# Tuning a minibinder against SigE

The target is the chaperone protein SigE from Salmonella typhimurium.

Target sequence: MESLLNRLYDALGLDAPEDEPLLIIDDGIQVYFNESDHTLEMCCPFMPLPDDILTLQHFLRLNYTSAVTIGADADNTALVALYRLPQTSTEEEALTGFELFISNVKQLKEHYA

Starting binder: GPEMSPAEREKLLRALSRMVARAQPDLSPEEQAALIAERMKVIEEMHEAGYSLENYIIYIYLSFLN

The predicted pose of the binder on its target:
């Protein structure tokens, strides 16, 4: 039984990832995938981490309405967008989640980066 | 460079057909087939130009999101 990530790659017409799973989409959009027992996670750094408190508070407020989670990476170097799906998701749900994720990352980059 | 194998081509056609059906469900079967053929031609041209499979599949798929 293939993992959800492998099924997503197959639905995209791609061979399963051999190394760290990363898709490069347009200039400046890099989508990293992480799997756990229960979850497929999509992650994209989309801009440098701001040092302005008002800007950071704005992004925190965006989390109330955003379809993707906005956070800082572990090293405090970038804002990242995150989206998580249960491993029990269907291929169609994974494709929809991927589309939603890319669309939201593009909007974030267009408005703020 | 080497031509795309029949197996690779078939896999891409299946994925592209799925993407078109998802993105353009209101098109007739004939219109969907024409769109699939158009997009497959772009993929083949990118393959001849040396782009990786990831680049041209993702590029084509993203063209449906806007």
């Amino acid at each position: 039984m293939e993992s959800l990530l492998n099924r997503l790659y197959d639905a995209l017409g791609l061979d399963a990832p051999e190394d760290e799973p990363l898709l490069i989409i347009d200039d400046g959009i890099q989508v990293y995938f992480n799997e756990s027992d229960h979850t497929l996670e999509m992650c994209c750094p989309f801009m440098p981490l701001p040092d302005d408190i008002l800007t950071l508070q704005h992004f925190l407020r965006l989390n109330y309405t955003s379809a993707v989670t906005i956070g800082a990476d572990a090293d405090n170097t970038a804002l990242v967008a995150l989206y998580r799906l249960p491993q029990t998701s269907t291929e169609e749900e994974a494709l929809t989640g991927f589309e939603l994720f890319i669309s939201n990352v593009k909007q974030l980059k267009e408005h703020y980066a | 460079g080497p031509e795309m194998s029949p197996a690779e081509r078939e896999k891409l056609l299946r994925a592209l057909s799925r993407m078109v059906a998802r993105a353009q469900p209101d098109l007739s079967p004939e219109e969907q087939a024409a769109l699939i053929a158009e997009r497959m031609k772009v993929i083949e041209e990118m393959h001849e130009a040396g782009y990786s499979l990831e680049n041209y599949i993702i590029y084509i798929y993203l063209s449906f999101l806007n």

Every structure and change in binding described here is a computational prediction, unconfirmed by measurement.

Round 1. Leu12His changes a residue in the binder's first helix that only grazes target Gly13. Bearing this mutation, the binder is predicted to bind slightly less strongly, so the starting design remains the current lead. Histidine grazes the same glycine, and the cost may lie nearby, where binder Lys11 loses its hydrogen bond to the backbone of target Leu14.

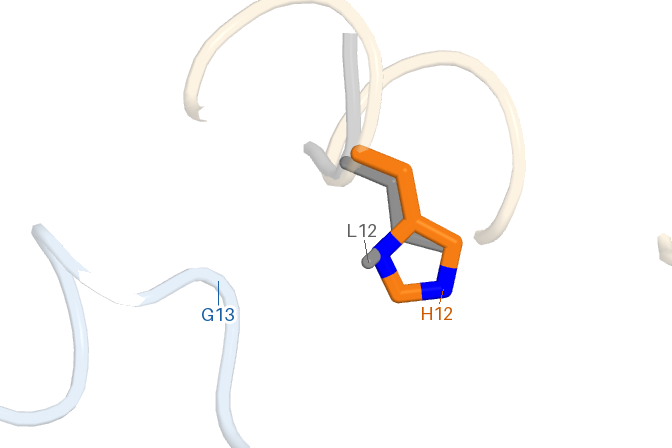
Leu12His beside target Gly13, with the old side chain gray, the new one orange and target residues blue. Dashes in these pictures mark polar contacts in a single prediction; the text counts only contacts that most of the models share.

Round 2. Tyr59Asn replaces a third-helix residue with no lasting target contact. The variant's predicted binding slightly outperforms the current lead, and it takes over. The small amide hydrogen-bonds to the backbone of target Asp26, a plausible source of the gain.

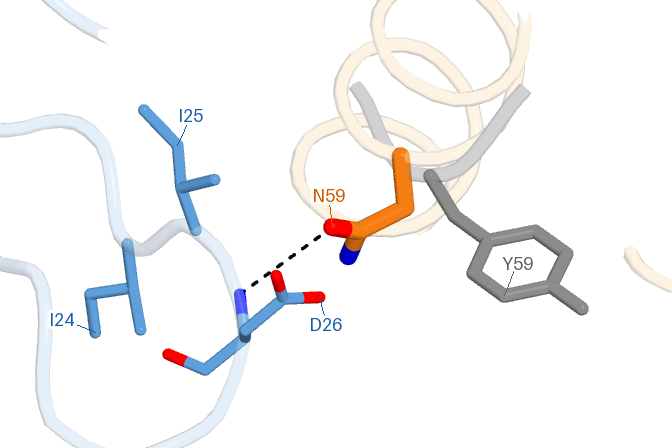
Tyr59Asn with target Ile24, Ile25 and Asp26.

Round 3. Glu54Gln neutralizes a third-helix residue resting against target Leu14 and Leu23. Against the current lead, the prediction is a tie, and the mutation is set aside. Glutamine hydrogen-bonds to the backbone of target Asp15 but leaves Leu23, perhaps an even trade.

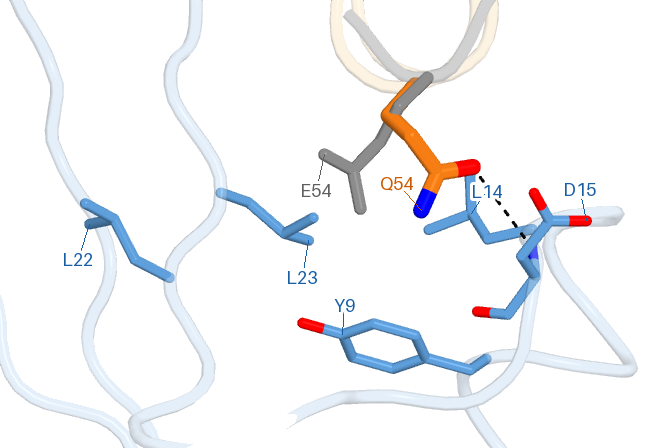
Glu54Gln with target Leu14, Asp15 and Leu23.

Round 4. Ile58Leu reshapes a third-helix side chain nestled among target Leu12, Leu14, Leu23 and Ile25. If tested, it is expected to come out level with the current lead, which stays. Leucine trades target Leu12 and Ile25 for Phe98, suggesting that this hydrophobic patch accepts either shape.

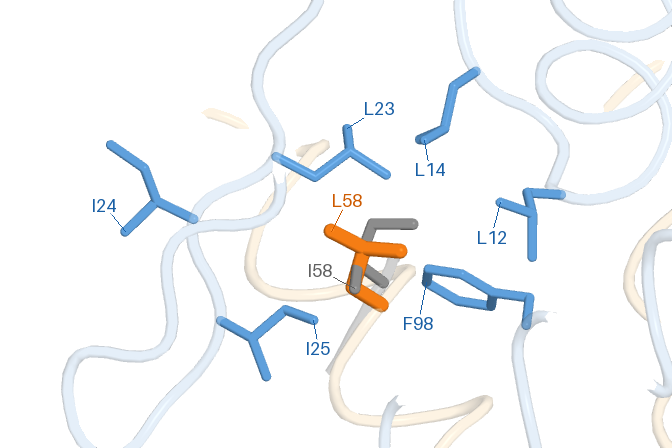
Ile58Leu among target Leu12, Leu14, Leu23, Ile25 and Phe98.

Round 5. Arg18Tyr replaces a first-helix arginine that forms salt bridges with target Glu91 and Glu92 and lies against Leu95. For this variant, the modelled interface binds worse, and arginine stays. Tyrosine still touches Leu95 and hydrogen-bonds to Glu92, but a neutral ring is probably a poor substitute for a positive charge beside two acids.

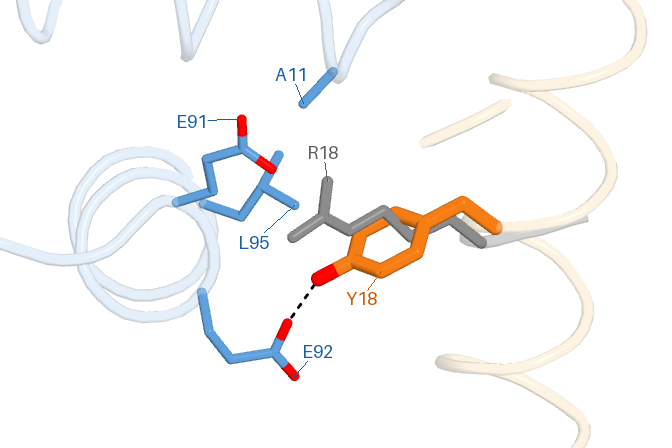
Arg18Tyr with target Glu91, Glu92 and Leu95.

Round 6. Met19Ala, Leu27Met and Tyr61Ile come together. Binder Met19 touches target Leu12, binder Leu27 sits in a loop without steady target contact, and binder Tyr61 meets target Leu12, Phe98 and Glu99, hydrogen-bonding to the last. The trio weakens predicted binding and is dropped. Of the new residues, only isoleucine holds the target, at Leu12 and Leu95. Shrinking two interface side chains may cost too much packing, though their effects cannot be separated.

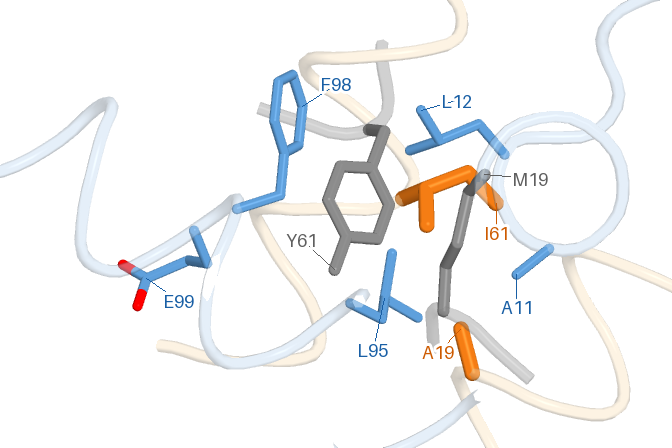
Tyr61Ile and Met19Ala with target Leu12, Leu95, Phe98 and Glu99.

Round 7. Arg18Ile, Ile57Ala, Ile58Leu and Leu62Val alter the salt-bridging arginine and three third-helix residues that together cover target Leu12, Leu14, Leu23, Ile25 and Ile102. With these mutations, the binder is predicted to bind less strongly, so none is kept. Binder position 18 loses both salt bridges, and position 57 lets go of target Leu14. The missing charge is a reasonable suspect, given round 5.

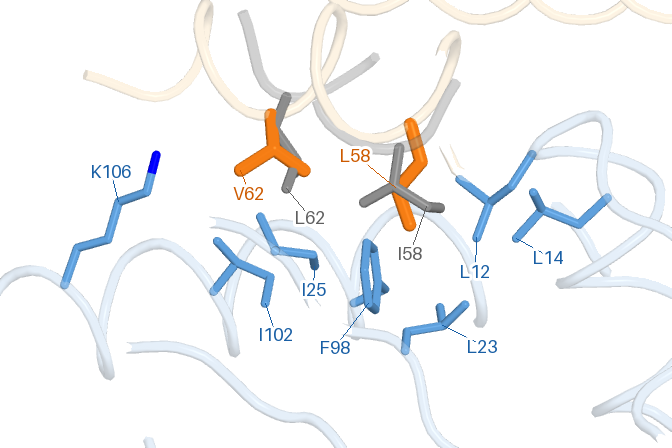
Ile58Leu and Leu62Val with target Leu23, Ile25, Phe98, Ile102 and Lys106.

Round 8. Leu62Val and Leu65Ile sit near the binder's C-terminus, where the first leucine touches target Ile25 and Ile102 and the second touches Glu99. The variant's computed binding far outperforms the current lead, and both are carried forward. Valine keeps its predecessor's partners, isoleucine adds target Ile102 and Ser103, and both backbones hydrogen-bond to target Lys106. These beta-branched residues seem to seat the tail more snugly, with the credit belonging to the pair.

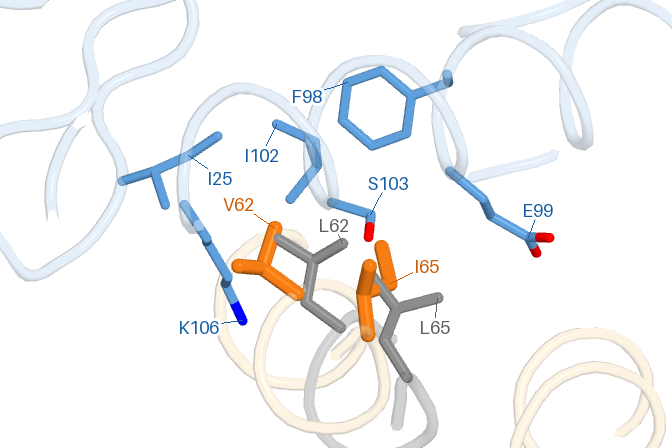
Leu62Val and Leu65Ile with target Ile25, Glu99, Ile102, Ser103 and Lys106.

Round 9. Glu54Gln returns, with the glutamate now only brushing target Tyr9, Leu14 and Leu23. Against the current lead, a slight predicted advantage goes to the variant, which is adopted. Glutamine lies against target Leu14 and Asp15 and hydrogen-bonds to the latter's backbone. Unlike in round 3, there is little packing to give up, which may explain the difference.

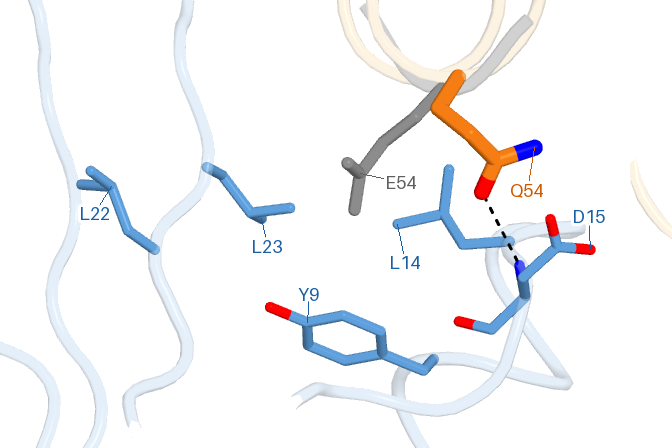
Glu54Gln with target Tyr9, Leu14, Asp15 and Leu23.

Round 10. Ile43Leu, Asn55Gln, Ile58Leu and Asn59Asp are combined. Binder Ile43 has no steady target contact, Asn55 skims target Ile24, Ile58 fills the hydrophobic patch, and Asn59 engages target Ile25 and Asp26. The set is expected to finish level with the current lead and is not kept. Glutamine bonds to the backbone of target Ile24, but leucine covers less of the patch and aspartate puts a like charge near target Asp26. These effects may cancel.

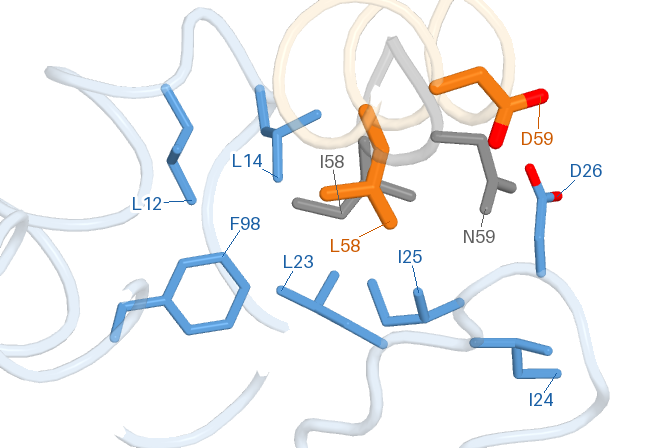
Ile58Leu and Asn59Asp with target Leu23, Ile24, Ile25 and Asp26.

Round 11. Ser17Arg, at a first-helix site with no steady target contact, joins Asn55Gln beside target Ile24 and Ile58Leu in the hydrophobic patch. This interface is predicted to bind far worse, and the lead stands. Glutamine and leucine behave as in round 10, while arginine finds no target partner. The contacts do not explain so large a drop.

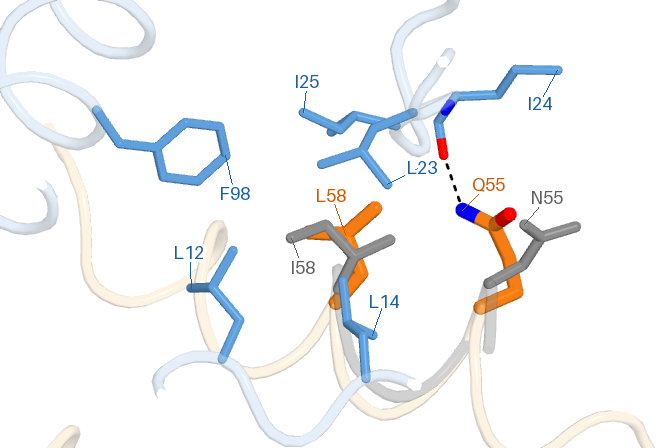
Ile58Leu and Asn55Gln with target Leu23, Ile24, Ile25 and Phe98.

Round 12. Glu3Pro, Met46Ala and Tyr51Glu change residues without steady target contacts, while Tyr61Ile removes a ring touching target Leu12, Leu95, Phe98 and Glu99. Together they improve predicted binding, and all are kept. Isoleucine merely grazes target Leu12, although binder Ala15 now settles against that residue. The contacts leave the gain largely unexplained, but the tyrosine appears dispensable here, with binder Met19 still in place.

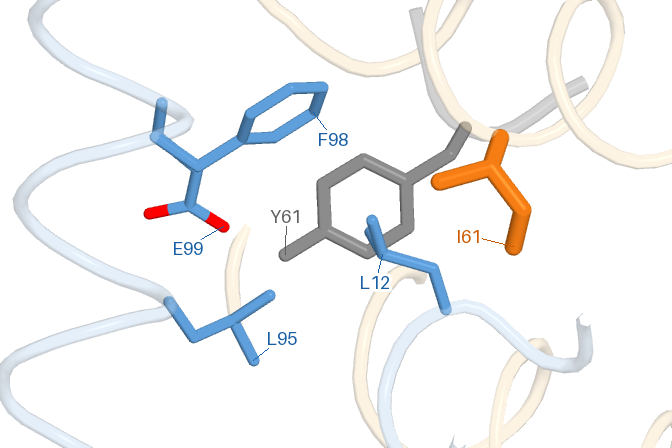
Tyr61Ile with target Leu12, Leu95, Phe98 and Glu99.

Round 13. Glu8Leu removes a first-helix negative charge close to target Asp15. Bearing it, the binder is predicted to bind slightly more strongly and becomes the current lead. Leucine makes no lasting target contact, so relief of charge repulsion is the likely benefit.

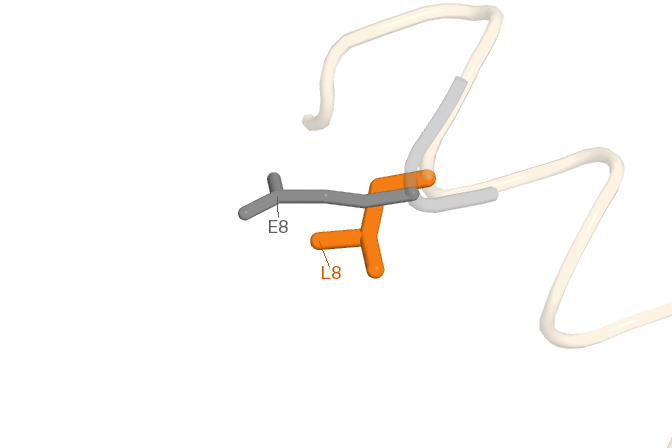
Glu8Leu, with no target residue close enough to draw.

Round 14. Ala15Met, Arg22Ser, Val62Trp and Ile65Arg all change interface residues. Binder Ala15 touches target Leu12, Arg22 forms salt bridges with target Glu92 and Glu99, and Val62 and Ile65 hold the tail against target Phe98 and Lys106. Predicted binding falls far short of the current lead, and the set is discarded. The model finds no reliable bound arrangement. Lost salt bridges, crowding and a charge on a hydrophobic surface could each contribute.

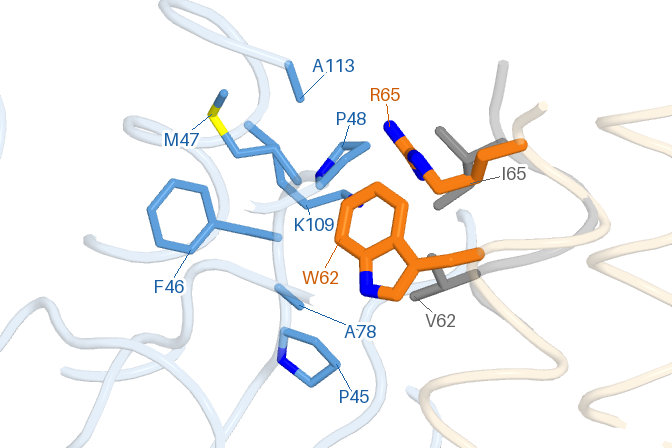
Val62Trp and Ile65Arg, with the old binder overlaid on the new pose, near target Pro45, Phe46, Met47 and Lys109.

Round 15. Val42Ile and Leu53Ala change helical residues lacking steady target contacts, and Asn55Gln lengthens the amide that skims target Ile24. Against the current lead, the predicted advantage goes to the variant, and all three are retained. Only glutamine engages the target, bonding to the Ile24 backbone, but the others might help by adjusting how the binder's helices sit.

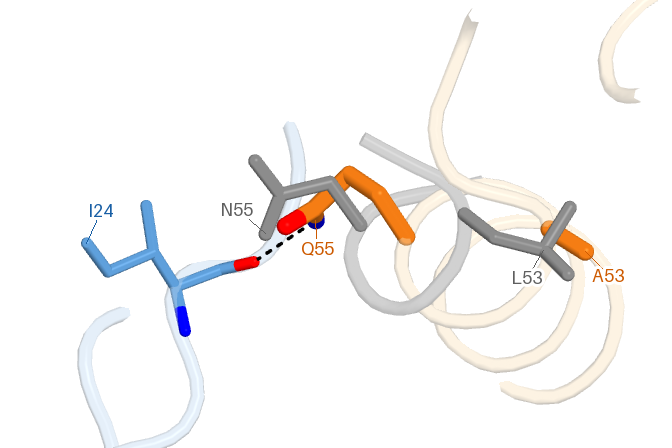
Asn55Gln and Leu53Ala with target Ile24.

Round 16. Met19Arg, Gln54Lys, Gln55Val and Ile65Arg replace a methionine now touching target Glu99, the glutamines bonded to the backbones of target Asp15 and Ile24, and the tail residue lying across target Phe98 through Ser103. If tested, the variant is expected to land far behind the current lead, which stays. No bound pose can be assigned with confidence. Ile65Arg also appears in round 14, making it a suspect, though it is never tried alone.

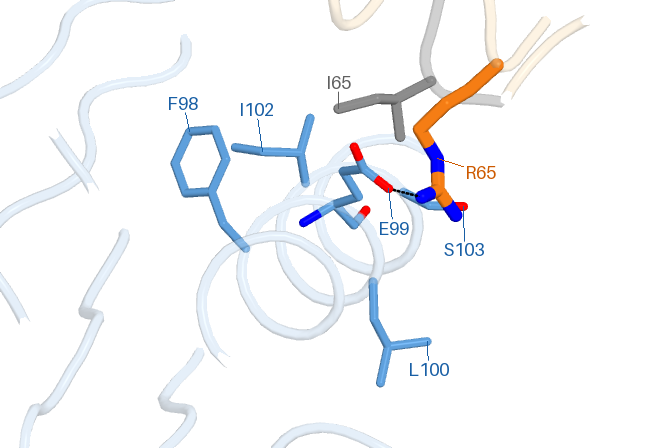
Ile65Arg with target Phe98, Glu99, Ile102 and Ser103.

Round 17. Gln55Val alone replaces the amide bonded to the backbone of target Ile24. The modelled interface binds about the same, so glutamine stays. Valine makes no steady target contact, which suggests that the hydrogen bond is worth little and is unlikely to explain round 15 by itself.

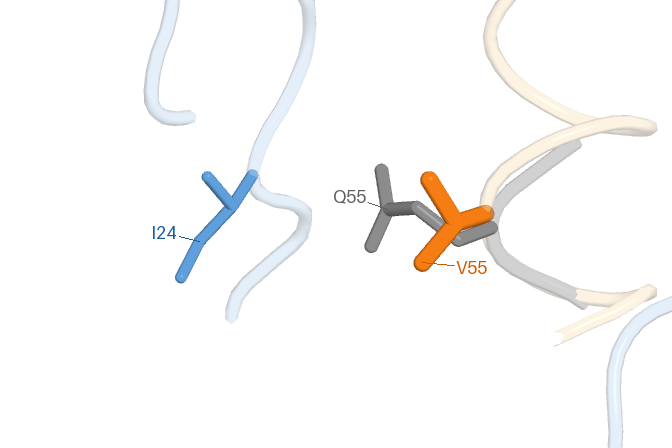
Gln55Val beside target Ile24.

Round 18. Asn59Glu changes the residue that hydrogen-bonds to both the backbone and side chain of target Asp26. It has essentially no effect on predicted binding and is not adopted. Glutamate keeps the backbone bond and adds packing against target Ile25, perhaps offsetting repulsion from Asp26.

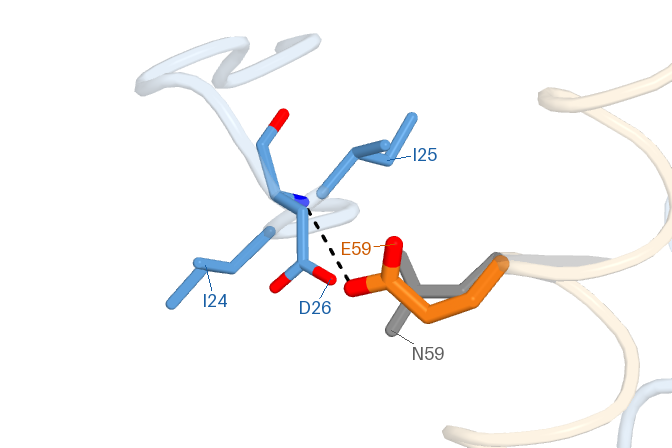
Asn59Glu with target Ile24, Ile25 and Asp26.

The best design overall is the lead from round 15, predicted to bind far better than the start, with a confidently modelled interface. It carries Glu3Pro, Glu8Leu, Val42Ile, Met46Ala, Tyr51Glu, Leu53Ala, Glu54Gln, Asn55Gln, Tyr59Asn, Tyr61Ile, Leu62Val and Leu65Ile.

Final binder: GPPMSPALREKLLRALSRMVARAQPDLSPEEQAALIAERMKIIEEAHEAGESAQQYIINIIVSFIN

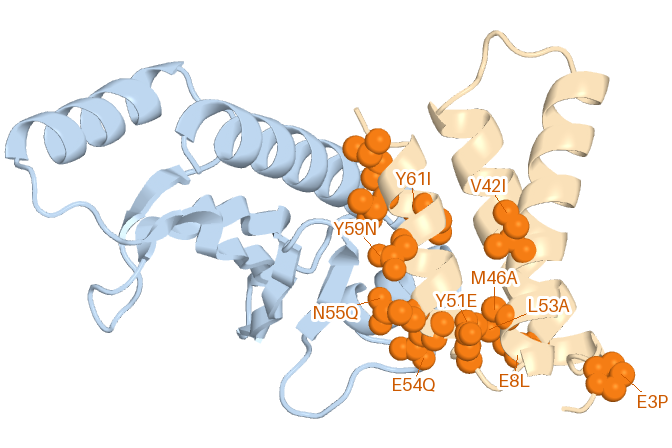
The final complex, with the target pale blue, the binder pale orange and side chains that differ from the start as orange spheres.

So what does SigE want from a binder? Along the first helix, the predictions favor positive charges facing its acids: binder Lys11 at target Asp15, Arg18 at target Glu91 and Glu92, and Arg22 at target Glu92 and Glu99. On the third helix and tail, they favor aliphatic side chains. Isoleucine or leucine at binder position 58 suits the patch around target Leu23, and the binder's Val62 and Ile65, seated near target Ile102 and Lys106, together bring the largest predicted gain.

Polar residues that reach the target's backbone offer smaller predicted benefits, with glutamine at binder position 54 and asparagine or glutamate at 59. Position 55 is tolerant, and 61 need not be aromatic. The predictions argue against removing the charge at binder position 18 and, mildly, against an acid at 8. On the less direct evidence of combined mutations, they also discourage a bulky ring at 62 or an arginine at 65.